Target sequence: MFNGYRVGWPLWKTVARTGAPIRFRVLVHFDEESKTLWADSPDIDGLVVSGNNMDELRAAALSSANDLLDLELNTHKIHAQPDLGIDNNCVHA

Starting binder sequence: NKLSSKRRILFMKLYRQMRKLIKEYMNSGDPKKAKKLLARAIRFFIRKFKDQSEEFEKILKEFESSSNPDEVGDKLMQALEKFYDEVIN

This is the structural model for those sequences.
Amino acid sequence: MFNGYRVGWPLWKTVARTGAPIRFRVLVHFDEESKTLWADSPDIDGLVVSGNNMDELRAAALSSANDLLDLELNTHKIHAQPDLGIDNNCVHA
Amino acid sequence: NKLSSKRRILFMKLYRQMRKLIKEYMNSGDPKKAKKLLARAIRFFIRKFKDQSEEFEKILKEFESSSNPDEVGDKLMQALEKFYDEVIN
């Protein structure tokens, strides 16, 4: 089941500018030295965020993606939705 | 100071993010969003790279109190390129 359009799909910038939900993948990593999580995205170049737990990390990814895409697309309408996982696995891993 | 392979990857991703955001902050007609993102990135750096945190902590304080993007952006870029040279070379 598809849960909306994804960053990187054909015409995703046009879809995103309408304010329709647009999804992006988030890859989660653990930093042993700081004992905290961080994440990046294969879909949004330059998205790198930190958090103490998965809930914080999801919120940071959402906020940063909205801000990054607003800036890149010169709009205020971005409604990004993070999909946390390793290989775009939105179903239980 | 030598970073592990995993932390070198993290540094490179953060370096690219910060470099992009510094340029947007200095060159954007609407720097507010870029400033917010850049502050977040600086705090991320301070949290993960303790050895270098004092310089970035000073810049963060100046950054939050200043509306002069060119001056603070130049300082950030210089600090970032210095650490890039130390990590890669």

The target was a DUF1902 domain-containing protein from Comamonas, and the binder an 89-residue minibinder. The site had a strand side, with target W38, V48, V49 and S50 bordered by the acidic D31, E33 and D40, and a helical side running through S64, D67, L68, D70 and L71. The binder met it with its first two helices. Nothing was tested at the bench: all structures and binding effects here were computed.

The first mutant carried K48G, in the binder's second helix, where the lysine had hydrogen-bonded to target S34, T36 and the backbone of L37. The predicted outcome was an improvement in binding, making this the best design so far. Glycine only grazed target D31 and S34. Perhaps fitting a long, charged side chain there had cost more than its hydrogen bonds repaid.

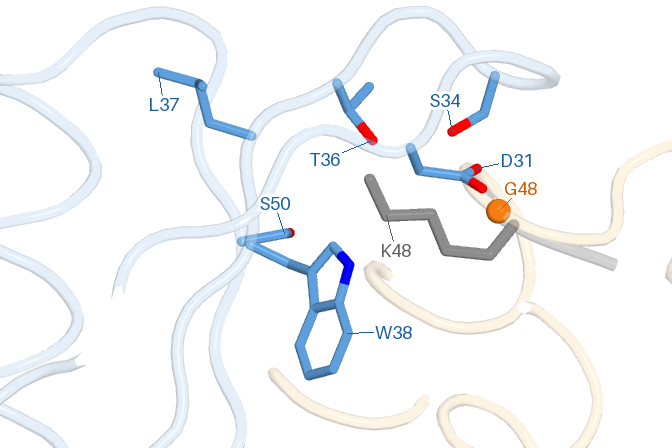
K48G beside target S34, T36 and L37, with the old side chain in gray, the new in orange and target residues in blue. Throughout, dashed lines are the polar contacts of just the one model drawn; the description keeps to bonds found in a majority of the models.

Onto that design went L37F and F44L, both in the second helix. Binder L37 had rested on target S64, D67 and L68, and F44 on W38, V48, V49 and S50. Bearing both swaps, the binder was predicted to bind far less strongly. F37 traded target S64 for L71, while L44 no longer reached W38. Losing an aromatic contact was a plausible cause, but neither swap was tested alone.

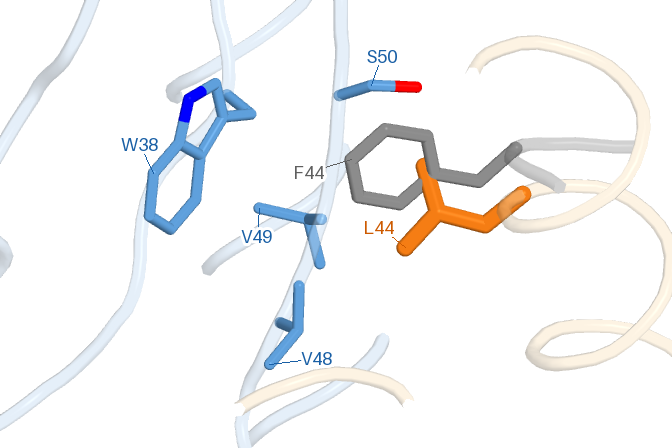
F44L with target W38, V48, V49 and S50.

Next came Q17S and K20Y, in the first helix. The glutamine had hydrogen-bonded to the backbone of target G46 and V48; the lysine had no steady partner. All told, this mutant bound more strongly in the model and became the best design so far, retaining K48G. S17 kept the G46 bond, Y20 brushed target L68, L71 and E72, and binder R47 gained a bond to T36. A short serine may have held the loop with less flexibility to give up, though the credit belonged to the pair.

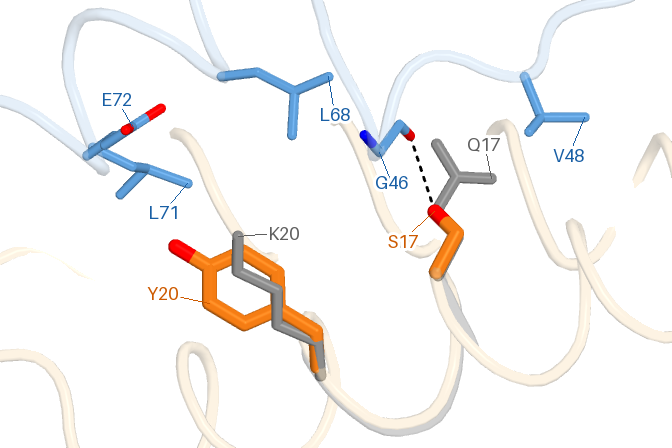
Q17S and K20Y with target G46, V48, L68, L71 and E72.

R47T then replaced that second-helix arginine, which lay against target T36 and hydrogen-bonded to T36 and N52. Predicted binding was essentially unchanged, and the swap was not kept. Threonine made only glancing contact with target S34 and T36, suggesting that the arginine's bonds were worth little more than bonds to water.

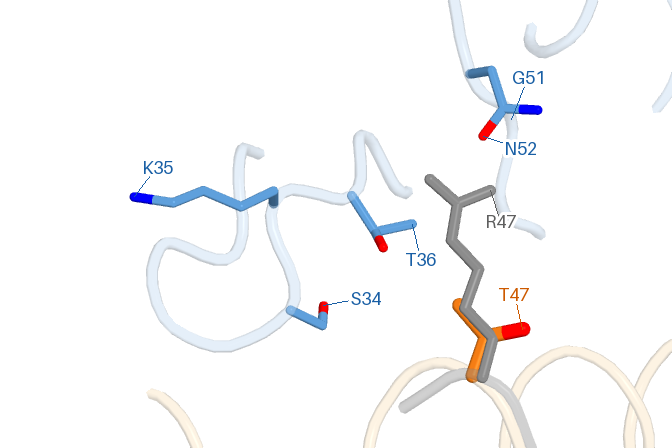
R47T near target S34, T36 and N52.

L21R altered a first-helix leucine that had lightly touched target L68 and L71. With this swap, the binder was expected to bind much less strongly. Arginine just reached L68, and binder R47 exchanged its bonds to T36 and N52 for one to S50. The likely trouble was a charge placed in greasy surroundings, where it would shed water without finding a partner.

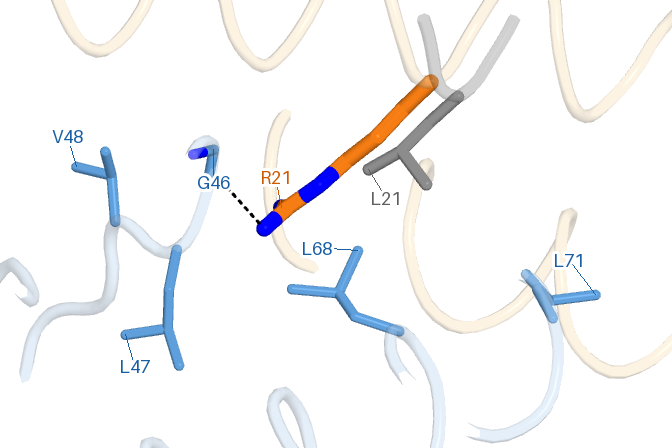
L21R facing target V48, L68 and L71.

Another mutant, again made from the best design so far, combined L21R with K13R. The first-helix lysine had lain against target W38 and D40, forming a salt bridge with the latter. Overall, modelled binding was far weaker. R13 kept the bridge but lost the packing, while R21 settled against target L68. Since L21R alone had been so costly, this said little about K13R.

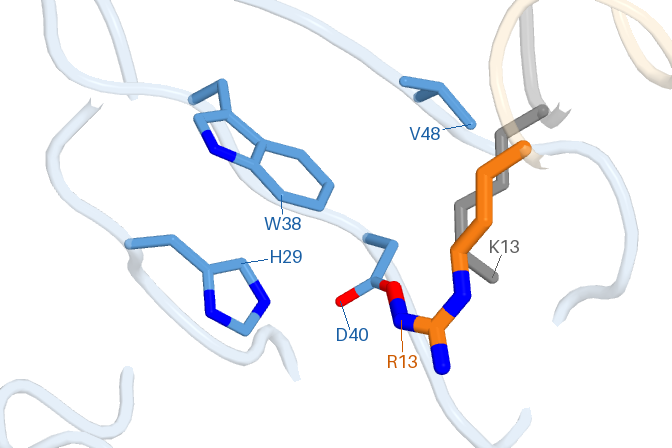
K13R with target W38, D40 and V48.

L21R was next paired with I42L, at a second-helix position that, unlike L21, had no steady contact with the target. The computed result was a decline in binding. L42 found no partner either, and R21 only skimmed target L68. The loss was less severe than with L21R alone, for reasons the contacts did not reveal.

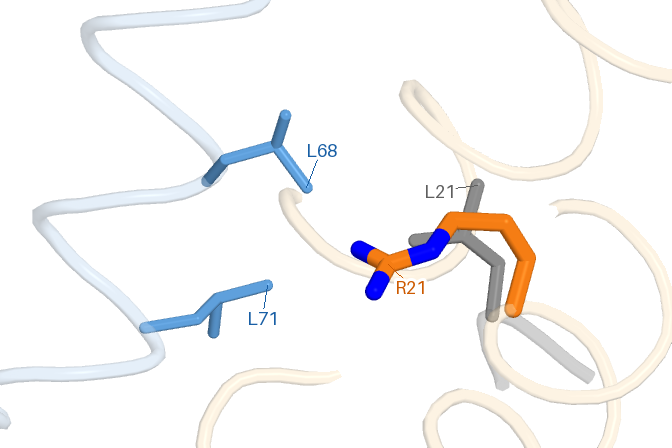
L21R beside target L68 and L71.

Combining L21R with F44L changed both the leucine near the target's helix and the phenylalanine on its strands. Carrying these, the binder was predicted to bind far less strongly. L44 again fell short of target W38, R21 grazed G46 and L68, and binder R40 and R47 lost their bonds to S64 and T36. L21R could have accounted for the drop by itself, so the cost of F44L stayed uncertain.

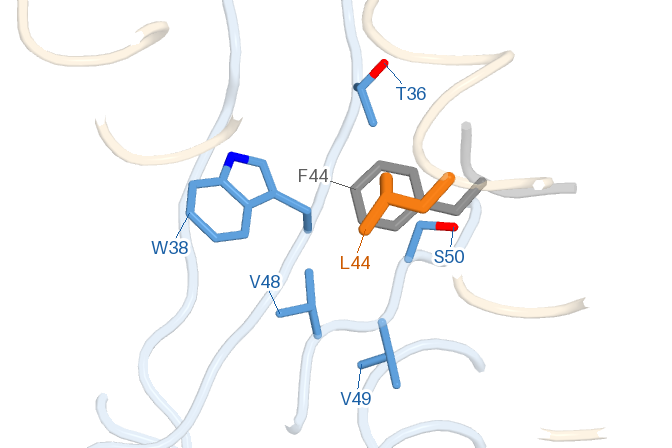
F44L with target T36, W38, V48 and S50.

R47A removed the side chain that bonded to target T36 and N52. On balance, the mutant bound no differently in the model and was set aside. Alanine hardly touched target S34, and binder K33 picked up a salt bridge to D67. As with threonine, the arginine's bonds appeared dispensable.

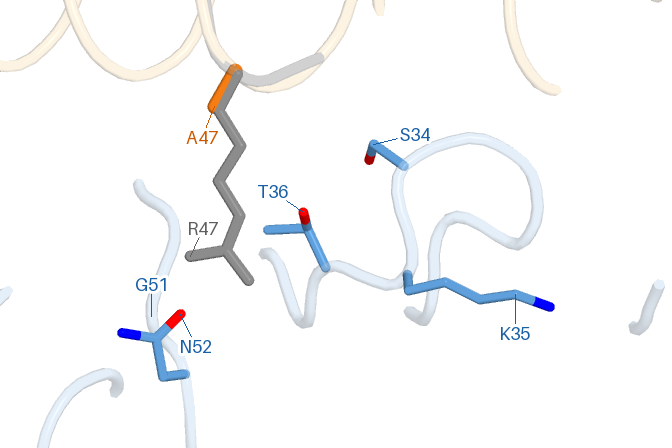
R47A near target S34, T36 and N52.

L10I changed a first-helix leucine nestled against target D31 and W38. The predicted outcome was no real change, so the leucine stayed. Isoleucine held both contacts, and a hydrophobic side chain of the same size seemed to serve equally well despite its different branching.

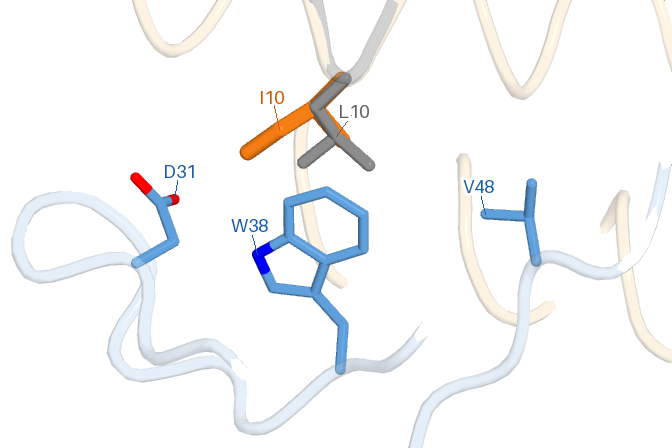
L10I against target D31 and W38.

L10S and R47A together shortened the residue on target D31 and W38 and the one bonded to T36 and N52. With both swaps, the binder was expected to bind much less strongly. S10 kept only W38, and A47 just brushed S34. Binder K13 lost its hold on target D40, and S17 its bond to G46. Because R47A alone had been neutral, suspicion fell on the serine.

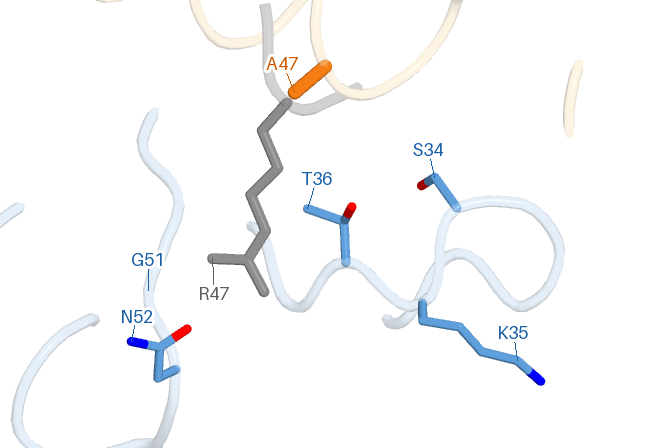
R47A, from the double mutant, near target S34, T36 and N52.

L10S was then made alone, taking the same leucine off target D31 and W38. All told, this mutant bound far more weakly in the prediction. Serine still touched W38, but the D40 salt bridge and G46 hydrogen bond vanished again, while binder S17 moved against V48 and Y20 against D45 and G46. Hydrophobic bulk at position 10 probably seated the whole first helix.

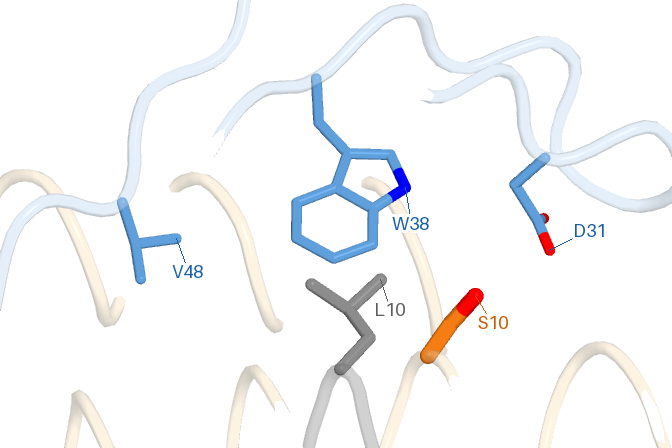
L10S with target D31, W38 and V48.

Y20D replaced the tyrosine that had brushed target L68, L71 and E72. Computed binding stayed about level, and the tyrosine was retained. Aspartate made no lasting contact. The ring evidently added little, hinting that Q17S had mattered more in the earlier pair, though that swap was never isolated.

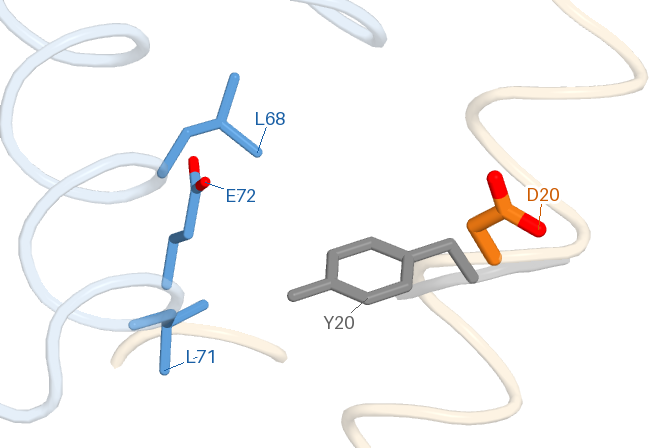
Y20D near target L68, L71 and E72.

R7Q was combined with R47A. In the first helix, R7 had formed salt bridges with target D31 and E33, while R47 had bonded to T36 and N52. Bearing both swaps, the binder kept roughly the same predicted strength, and neither was adopted. Q7 hydrogen-bonded to D31 and still leaned on E33, which also gained a bond from binder S4; A47 grazed S34 and T36. Neutral polar contacts apparently sufficed at this acidic edge.

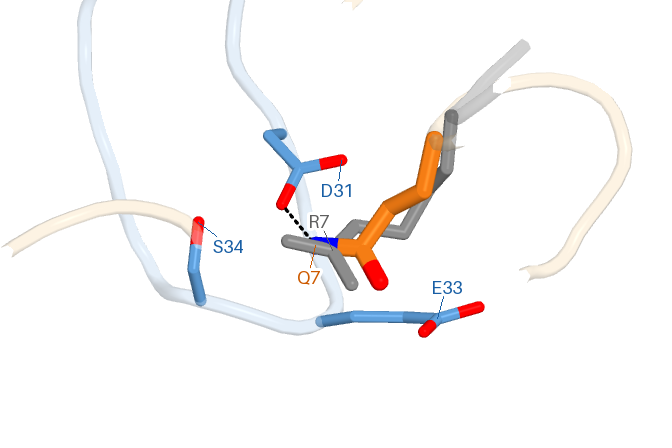
R7Q with target D31, E33 and S34.

L10I was paired with R47Y, changing the leucine on target D31 and W38 and the arginine on T36 and N52. Taken together, the mutant was predicted to bind more weakly. I10 preserved its contacts, whereas Y47 found no steady partner. With L10I neutral alone, the tyrosine was the likelier cause. Lost bonds could not explain it, since alanine and threonine had lost them too; perhaps the rigid ring fitted poorly.

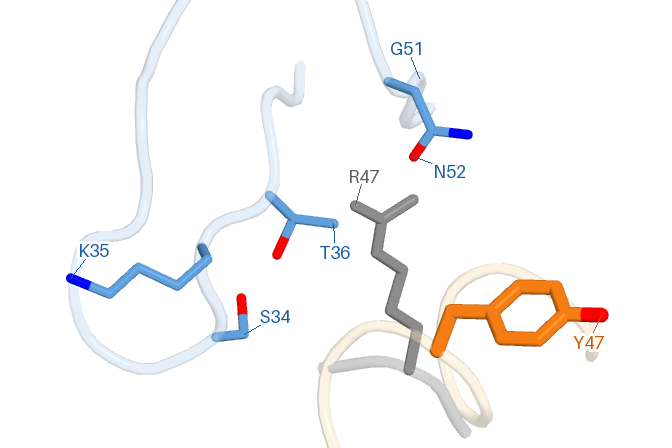
R47Y near target S34, T36 and N52.

K13R was also made by itself, at the lysine that lay on target W38 and bridged to D40. The modelled outcome was a decline in binding. Arginine kept those contacts, but binder L10 slipped off target D31 and R47 lost its bond to T36. The broader guanidinium group may have nudged the helix, though the contacts gave no firm explanation.

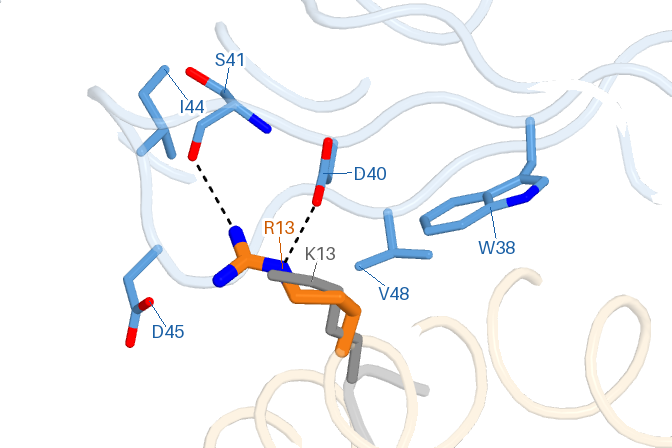
K13R on its own, with target W38, D40 and V48.

The best design overall carried K48G, Q17S and K20Y. It was predicted to bind far better than the starting binder, with a confidently modelled interface.

Final binder sequence: NKLSSKRRILFMKLYRSMRYLIKEYMNSGDPKKAKKLLARAIRFFIRGFKDQSEEFEKILKEFESSSNPDEVGDKLMQALEKFYDEVIN

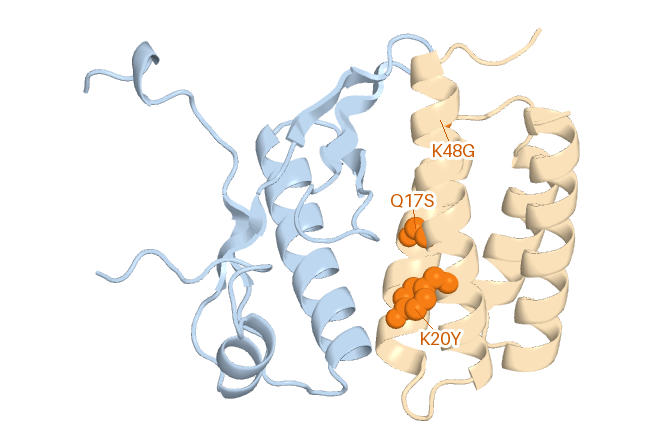
The final complex, with the target in pale blue, the binder in pale orange and the side chains that differ from the start as orange spheres.

Against this target, the predictions favored leucine or isoleucine at binder position 10, on target W38 and D31, and lysine over arginine at 13, bridging to D40. They favored leucine at 21, near target L68 and L71, and glycine over lysine at 48. Serine at 17 held the target's G46 backbone, although its benefit was seen only alongside K20Y. Binder F44 on the strands and L37 on the helix looked worth keeping, on evidence from combined swaps only. Binder K33, K36 and R40 supplied polar contacts to target D70, D67 and S64, but were never varied.

There was more freedom at the edges, where the binder tolerated glutamine at 7, aspartate at 20, and alanine or threonine at 47. The predictions argued most strongly against arginine at 21 and serine at 10, and more tentatively against tyrosine at 47.